# Shaping an antibody against a leucine-rich repeat protein

Our target today is leucine-rich repeat-containing protein 18-like, from the fish *Sinocyclocheilus*, or possibly one domain of it.

Here is its sequence: MQHNGEGEEEITLKMAKNALKVTVDGKRRLDLSNMAIATFPKCILKLCDIEELDLSHNLLKKIPDAIDKFVNLRLLDLHSNHLEQVPAAIGRLHNLYSLNLIRLMIQNYENKA

The site spans strands, neighbouring loops and a short stretch of helix, mixing hydrophobic and polar side chains.

We start from this antibody Fv: VH: QVQLVQSGAEVKKPGSSVKVSCKASGGSISSSAISWVRQAPGQGLEWMGWIFSLLGLENYAQKFQGRVIITADESSNTAYMELNSLKSEDTAVYYCAKGLDNPGGIINFGNAGIFDIWGQGTMVTVSS VL: DIVLTQTPLSLPVSLGDQASISCRSSQSLLNSYGGNFLHWYLQKPGQSPKLLIYKASNRFSGVPDRFSGSGSGTDFTLKISRVEAEDLGVYFCSQNLRIDSFTFGAGTKLELK

This is the structural model for those sequences.
């Protein structure tokens, strides 16, 4: 279930559970920002009831289709990674409101002048 | 000031398919969500689905799942809606409509359903 | 699907009248990130719909200030302070609380007495 990616960082379920918090407005948030993550930590799929997922400031090159398991996800922060695209599975996140793609390779949204 | 110009009216037989085009000018078809909305004669508006082609994302209304295909061609700056297995109940004006822009790098999906620009509409008549 | 019920279905007016149109939603349209996802359009005869109000109360660019929107949750109102001839047509409310299900009200025809 654990996955060792190219960046040599392995996020265990225990580490992910320790990063889980409840926001002031009652949302379940998983903050895995700035942890040198190179490969999506599949163990967090066991936390699929979270509403907010922060994977910003990491070394991610891909987001797996399994992202659609987060059926309650409302906010997904992917900014400041190495992504060149997002999976079509993002469109199956029916509750998703906000997707942050700042400083990614995807069409360079913020600098498209 | 984006404009959306649709293909001309069509008359179709039951069981056939129709493909309506929606060409953008003054902006890219791919940089915001493009929805298709239909209006049967004397009736209200019915959303069919959207495509956000820059991101490779799409969604379809449950009623049309399996019958509608929404695509975009960035090189011609054109979106398409194909509706298969046509019935007389599919007789309607079909509109393409653009969701609000998402400036910067944060996509607010609430913008996808706020339609600031509409095409002129395409009448599709299904009769034997 | 979220059902939007508009009342009245027909609203006869004289020019200069105040007009009020109601839209009731089968469930709350309040999103904790972005407010109320209820929008108003005007469709004049033979024309495409045009956006008037978005997110319950925000007037779209170029829309005269005689148009105002109010409400939250399930109950929403569009008001026209002084009806002009160019305001005649069918008014639709719409919602897009979820990314895979957008719906419209049945419309309210604003017409001369």
């Amino acid at each position: 279930m654990q996955h060792n990616g190219e960046g040599e960082e392995e996020i265990t379920l225990k580490m992910a559970k320790n990063a889980l918090k409840v926001t002031v407005d009652g949302k379940r948030r998983l903050d895995l920002s700035n942890m040198a993550i190179a490969t999506f930590p599949k163990c967090i799929l066991k936390l699929c009831d979270i509403e907010e997922l922060d994977l910003s400031h990491n070394l991610l090159k891909k987001i797996p289709d399994a992202i659609d398991k987060f059926v309650n996800l409302r906010l997904l922060d992917l900014h400041s990674n190495h992504l060149e695209q997002v999976p079509a599975a993002i469109g199956r996140l029916h509750n998703l409101y906000s997707l942050n793609l700042i400083r990614l390779m995807i069409q360079n949204y913020e600098n498209k002048a | 000031q984006v404009q959306l110009v649709q293909s001309g009216a069509e008359v179709k037989k039951p069981g056939s398919s129709v493909k309506v085009s929606c060409k953008a000018s003054g902006g890219s078809i791919s940089s915001s969500a493009i929805s298709w909305v239909r209006q049967a004669p004397g009736q209200g508006l019915e959303w069919m689905g959207w495509i956000f082609s820059l991101l490779g994302l799409e969604n379809y209304a449950q009623k049309f799942q399996g019958r509608v295909i929404i695509t975009a061609d960035e090189s011609s700056n054109t979106a398409y809606m194909e509706l298969n297995s046509l019935k007389s109940e599919d007789t309607a004006v079909y509109y393409c409509a653009k969701g609000l822009d998402n400036p910067g790098g944060i996509i607010n999906f609430g913008n996808a359903g706020i339609f600031d620009i509409w095409g002129q509409g395409t009448m599709v008549t299904v009769s034997s | 699907d979220i059902v939007l019920t508009q009342t009245p279905l027909s609203l006869p007016v004289s020019l200069g009248d105040q007009a009020s149109i109601s839209c009731r939603s089968s469930q709350s349209l309040l999103n904790s990130y972005g407010g109320n996802f209820l929008h108003w359009y005007l469709q004049k005869p033979g024309q495409s719909p045009k956006l008037l109000i978005y997110k319950a109360s925000n007037r779209f660019s170029g829309v005269p200030d005689r148009f105002s929107g109010s409400g939250s949750g399930t109950d929403f109102t569009l008001k026209i302070s002084r009806v002009e001839a160019e305001d005649l047509g069918v008014y639709f409310c719409s919602q897009n609380l979820r990314i895979d299900s957008f719906t419209f009200g049945a419309g309210t025809k604003l017409e001369l007495k």

H: and L: mark the antibody's heavy and light chains, and residues without a prefix belong to the target. Numbering runs sequentially along each chain. Every structure and outcome here comes from computation, and none from an experiment. We compare each trial with the best design so far, which I call the reference.

## Trial 1

We begin with two swaps, H:p.Asn108Ile in CDR-H3 and L:p.Gly34Arg in CDR-L1. The asparagine rests against the target's Tyr97, while the glycine just grazes it.

Incorporating both is predicted to reduce affinity sharply. The complex has no reliable modelled arrangement, so we cannot inspect new contacts or divide the blame. We keep the starting design.

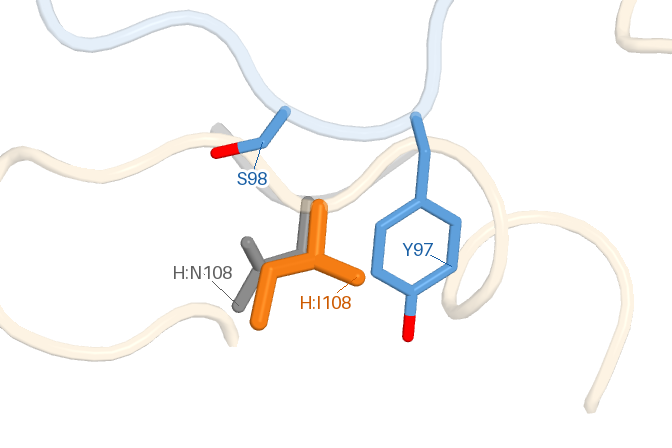
H:p.Asn108Ile is shown beside Tyr97 and Ser98, with the old side chain gray, the new one orange and target residues blue. In every panel, a dashed line is a polar contact in that particular model; the text counts only contacts that most of the models share.

## Trial 2

Now take L:p.Gly34Leu alone, at that same glancing contact with Tyr97.

Predicted affinity stands far below that of the reference. Again, no dependable binding geometry emerges. Glycine has no side chain and permits unusual backbone angles, so I suspect CDR-L1 needs either its small size or its flexibility.

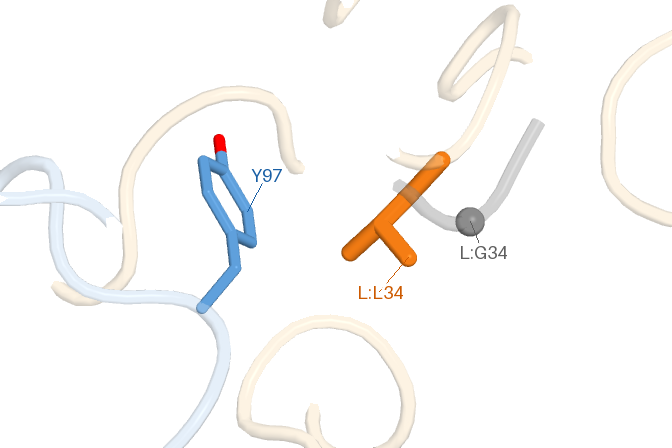
L:p.Gly34Leu is shown beside target Tyr97.

## Trial 3

H:p.Asn108Asp turns the amide lying against Tyr97 into a similarly shaped carboxylate.

The modelled interface is plausibly less stable. Yet the aspartate keeps the contact and adds a hydrogen bond to Tyr97. Stripping water from a charged group may cost more than that bond repays.

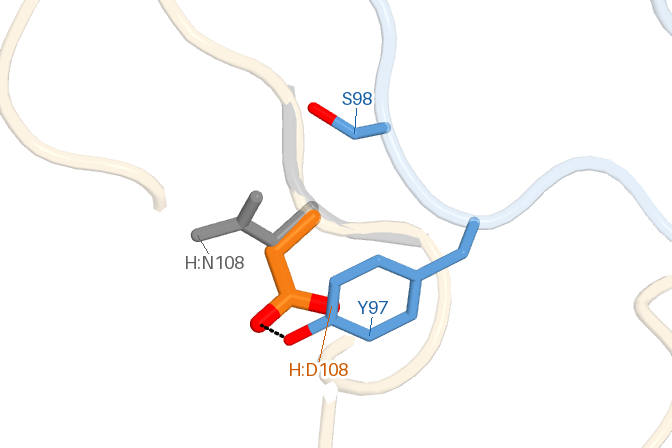
H:p.Asn108Asp appears with target Tyr97 and Ser98.

## Trial 4

H:p.Asp116Gly removes an acidic side chain near the end of CDR-H3, one with no persistent target contact.

With this swap, predicted binding is improved. The glycine makes no lasting contact either, so the contacts don't explain the gain; an indirect effect on loop shape or charge is possible. We carry H:Gly116 forward in the new reference.

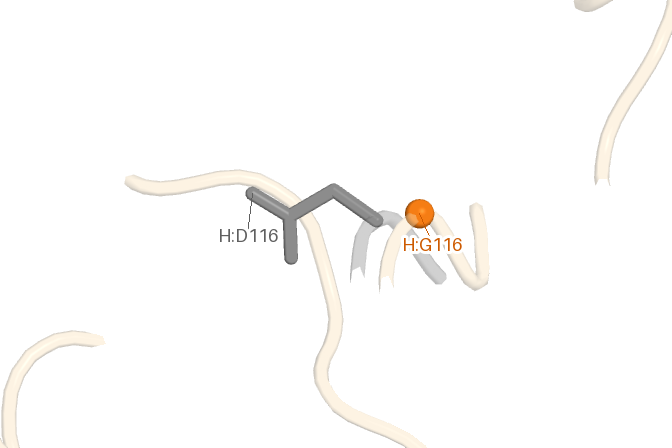
H:p.Asp116Gly is shown with no target residue near enough to draw.

## Trial 5

With L:p.Gly34Ile, a branched hydrophobic residue replaces the glycine that skims Tyr97.

Incorporating it is expected to reduce affinity greatly, and the antibody cannot be placed with confidence. Designs with arginine, leucine and isoleucine here all share that fate, which suggests little tolerance for bulk, whatever its chemistry.

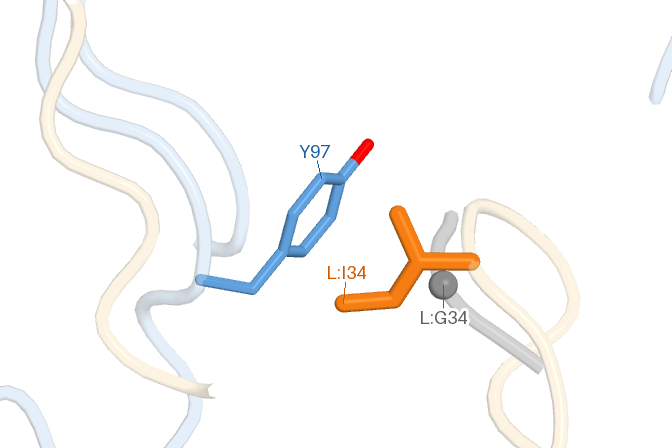
L:p.Gly34Ile appears next to target Tyr97.

## Trial 6

Next come H:p.Leu54Val and H:p.Ile106His. The CDR-H2 leucine leans on Tyr109 and Lys112, and the CDR-H3 isoleucine sits against Asn100 and Ile102.

The computed interface is plausibly far less stable. The antibody shifts on the target, and the valine retains only Tyr109. The histidine keeps Asn100 and hydrogen-bonds to Ser98, but leaves Ile102. Both positions lose packing, so either could be responsible.

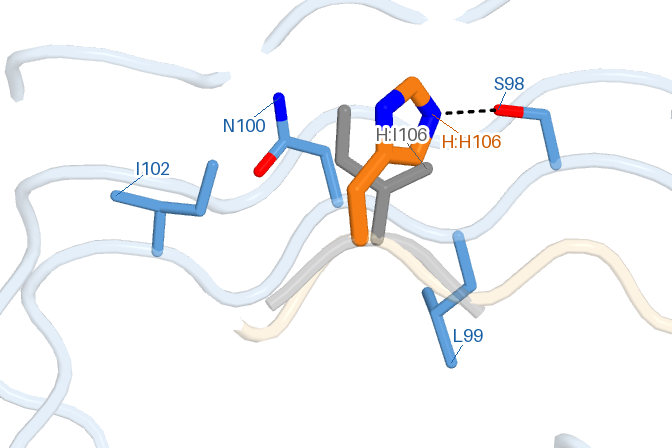
H:p.Ile106His is drawn with target Ser98, Leu99, Asn100 and Ile102.

## Trial 7

Here is H:p.Ile106His by itself, again replacing the side chain that meets Asn100 and Ile102.

The modelled interface again looks much less stable than the reference's, so this swap is enough to do the damage. Histidine makes the same trade, gaining the Ser98 bond and giving up Ile102. A flat, polar ring is probably a poor substitute for the fit between two aliphatic side chains.

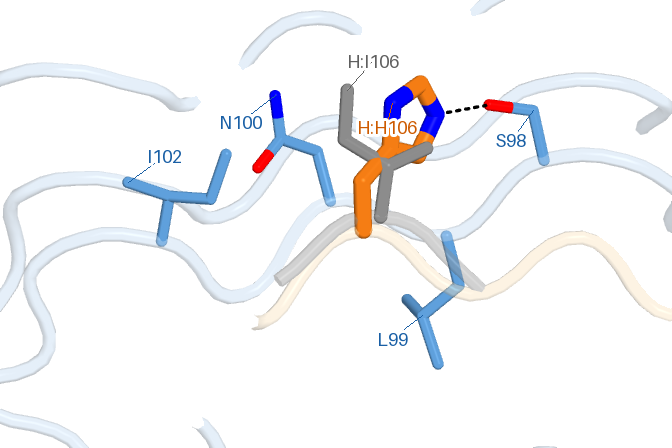
The lone H:p.Ile106His swap appears among target Ser98, Leu99, Asn100 and Ile102.

## Trial 8

Consider H:p.Phe109Ile in CDR-H3. The phenylalanine nestles against Leu96, Tyr97 and Leu99, while its backbone hydrogen-bonds to that of Tyr97.

If we make this swap, binding is predicted to be severely compromised. We get no trustworthy placement from which to read contacts. Isoleucine is hydrophobic too, so my inference is that this patch needs the reach and broad face of the ring.

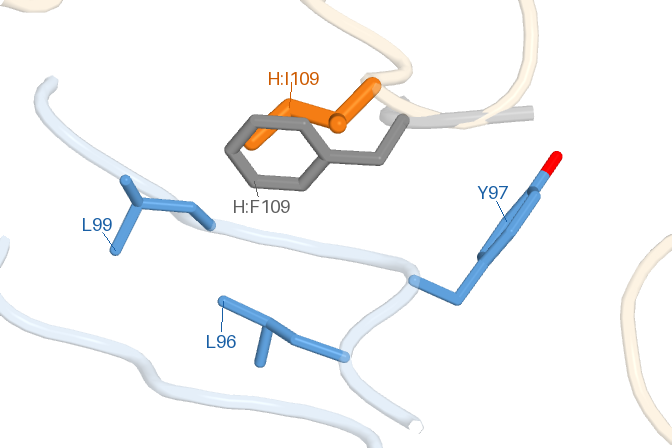
H:p.Phe109Ile is overlaid on the earlier design's pose, with target Leu96, Tyr97 and Leu99.

## Trial 9

Over in CDR-L3, L:p.Asp100Asn changes a residue that both touches His94 and hydrogen-bonds to it.

Incorporating it is predicted to boost affinity. Asparagine preserves both interactions with nearly the same shape and no charge. It may be cheaper to bury a neutral amide here. L:Asn100 joins H:Gly116 in the reference.

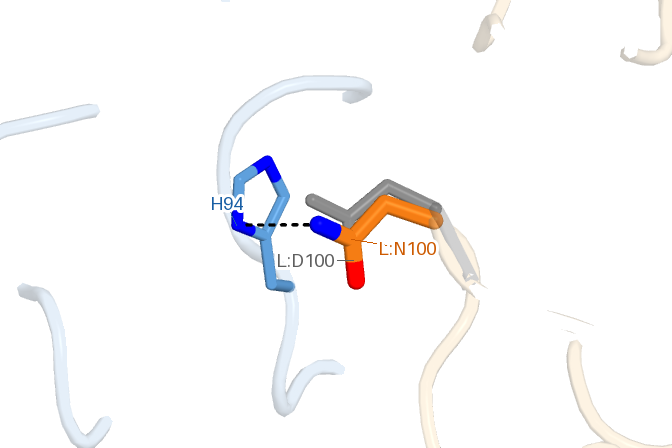
L:p.Asp100Asn is shown with target His94.

## Trial 10

H:p.Ile106Pro takes us back to the isoleucine resting on Asn100 and Ile102.

Computed affinity stands below that of the reference. Proline keeps Asn100 but, like histidine, loses Ile102. The neighbouring backbone hydrogen bond from H:Gly105 to Leu101 also goes, as do H:Leu55's contact with Leu101 and the salt bridge from H:Glu74 to Lys112. Proline's constrained ring may both shorten the reach and disturb the backbone pairing.

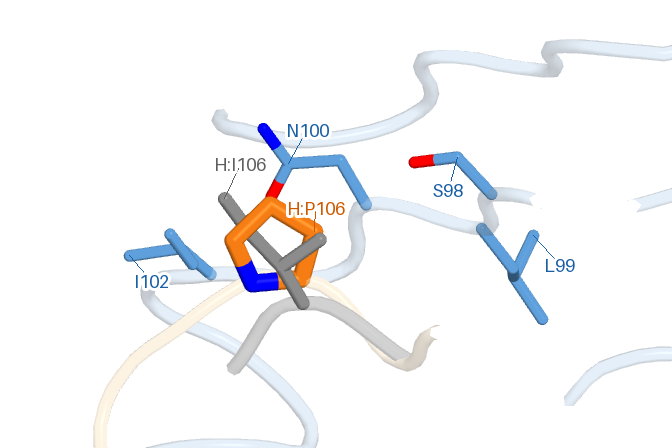
H:p.Ile106Pro is drawn with target Ser98, Leu99, Asn100 and Ile102.

## Trial 11

This trial pairs H:p.Phe52Thr with L:p.Arg98His. The CDR-H2 phenylalanine lies against Tyr109, and the CDR-L3 arginine hydrogen-bonds to Asn95.

The predicted interface is plausibly much less stable. Histidine maintains the Asn95 bond, but threonine has no consistent target contact. Elsewhere, H:Glu74 loses its salt bridge and L:Ile99 parts from Gly91, although H:Asn108 gains a hydrogen bond to Tyr97. Lost aromatic packing could contribute, but we cannot separate the two swaps.

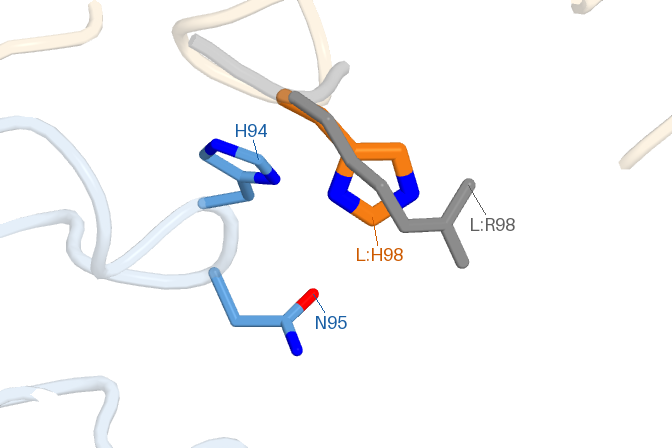
L:p.Arg98His appears beside target His94 and Asn95.

## Trial 12

H:p.Asn102Tyr puts an aromatic ring into CDR-H3, where the asparagine only brushes Tyr109.

With this swap, modelled binding is probably compromised. The tyrosine finds no stable partner on the target, while H:Asn108 again picks up a bond to Tyr97. The contacts offer no clear reason for the decline.

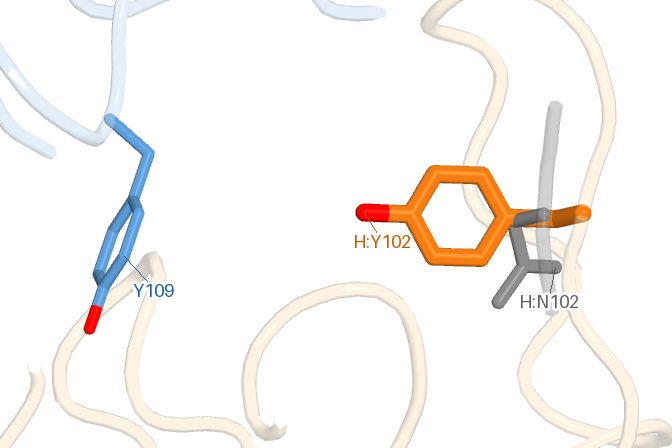
H:p.Asn102Tyr is shown with target Tyr109.

## Trial 13

Now two amides become acids, through H:p.Asn108Asp and L:p.Asn100Asp. The first asparagine contacts Tyr97; the second touches and hydrogen-bonds to His94.

Incorporating the pair is expected to reduce affinity substantially. Those contacts all survive, and H:Asp108 adds its bond to Tyr97. Each aspartate has already fared worse than asparagine in a single comparison, so this fits a cost for negative charge at both positions.

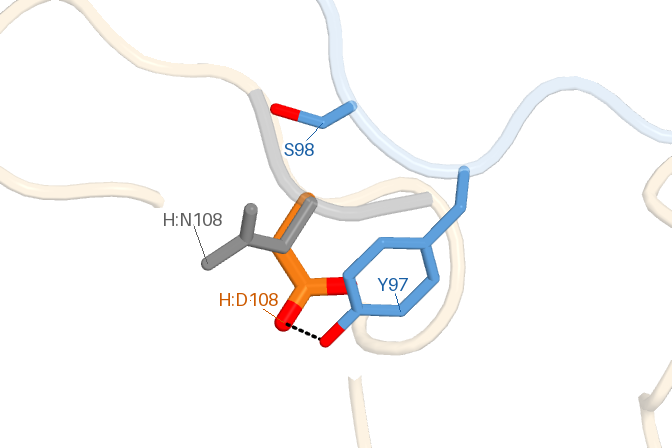
H:p.Asn108Asp is drawn beside target Tyr97 and Ser98.

## Trial 14

In CDR-L1 we have L:p.Leu30Tyr and L:p.Phe37Leu. The original leucine has no regular target contact, while the phenylalanine presses against Tyr97.

Predicted affinity stands above that of the reference, and we carry both swaps forward. L:Leu37 still meets Tyr97, and L:Tyr30 makes no sustained contact. The H:Leu55 contact and H:Glu74 salt bridge disappear, so they seem dispensable. Perhaps the loop settles more comfortably, but the contacts don't account for the gain, and neither swap can claim it alone.

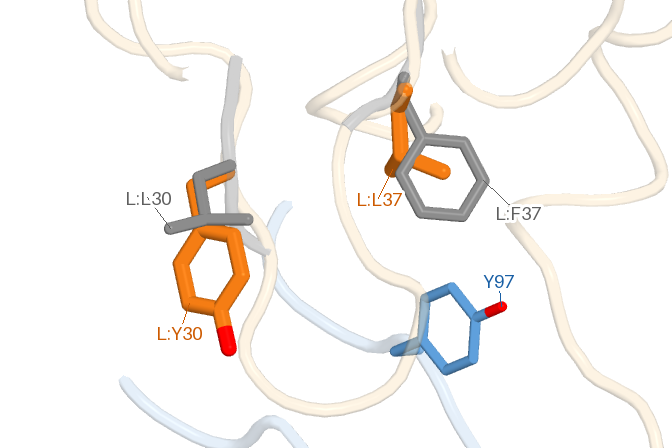
L:p.Phe37Leu and L:p.Leu30Tyr appear with target Tyr97.

## Trial 15

Here we combine H:p.Glu58Thr and L:p.Asn100Arg. The CDR-H2 glutamate lightly contacts Gly91, and the asparagine lies against His94 and hydrogen-bonds to it.

The modelled interface is plausibly far less stable. Threonine has no lasting contact, and arginine stays against His94 without the hydrogen bond. Its long, charged side chain may suit that spot poorly, though the heavy-chain swap could also contribute.

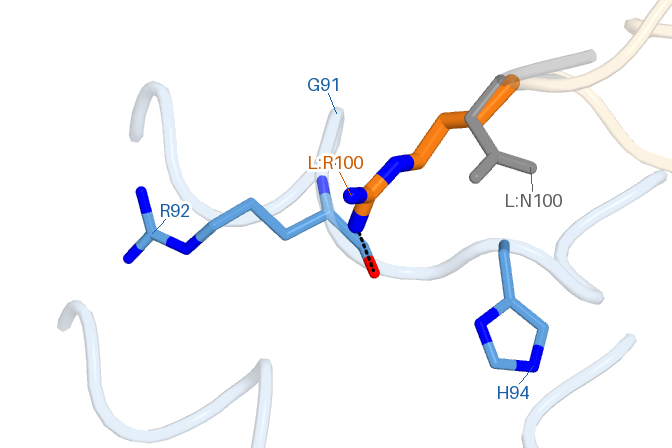
L:p.Asn100Arg is shown with target Gly91, Arg92 and His94.

## What this target asks of a binder

Our best design carries H:p.Asp116Gly, L:p.Asp100Asn, L:p.Leu30Tyr and L:p.Phe37Leu. Its interface is confidently modelled, and its predicted binding is far better than that of the starting design.

Here is its sequence: VH: QVQLVQSGAEVKKPGSSVKVSCKASGGSISSSAISWVRQAPGQGLEWMGWIFSLLGLENYAQKFQGRVIITADESSNTAYMELNSLKSEDTAVYYCAKGLDNPGGIINFGNAGIFGIWGQGTMVTVSS VL: DIVLTQTPLSLPVSLGDQASISCRSSQSLYNSYGGNLLHWYLQKPGQSPKLLIYKASNRFSGVPDRFSGSGSGTDFTLKISRVEAEDLGVYFCSQNLRINSFTFGAGTKLELK

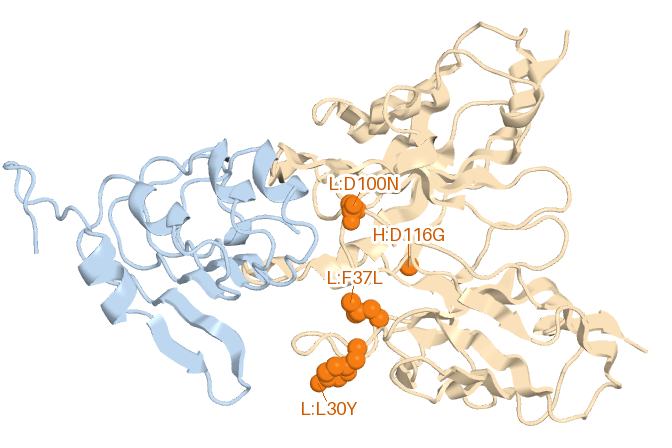
The whole final complex shows the target in pale blue, the antibody in pale orange and the changed side chains as orange spheres.

The predictions favor a CDR-H3 that pairs backbone to backbone with the target, joining H:Gly105 to Leu101, H:Ile107 to Leu99 and H:Phe109 to Tyr97. Along that stretch, they prefer aliphatic H:Ile106 reaching Ile102, neutral H:Asn108 and aromatic H:Phe109.

Tyr97 is the hub, also touched by L:Asn31, L:Tyr33 and L:Leu37 and hydrogen-bonded by L:Lys55. Beside it, tiny L:Gly34 is preferred. At His94, the favored partner is the neutral, hydrogen-bonding amide of L:Asn100, alongside L:Ile99. H:Leu57 and H:Asn59 cover the helical edge, though no trial tests them. Away from direct contact, the predictions support H:Gly116, and L:Tyr30 when it comes with L:Leu37.

They disfavor bulk in place of L:Gly34, trading the H:Phe109 ring for isoleucine, and acids in place of H:Asn108 or L:Asn100. They also suggest that, on this surface, an extra hydrogen bond is not worth burying a charge or giving up a snug hydrophobic contact.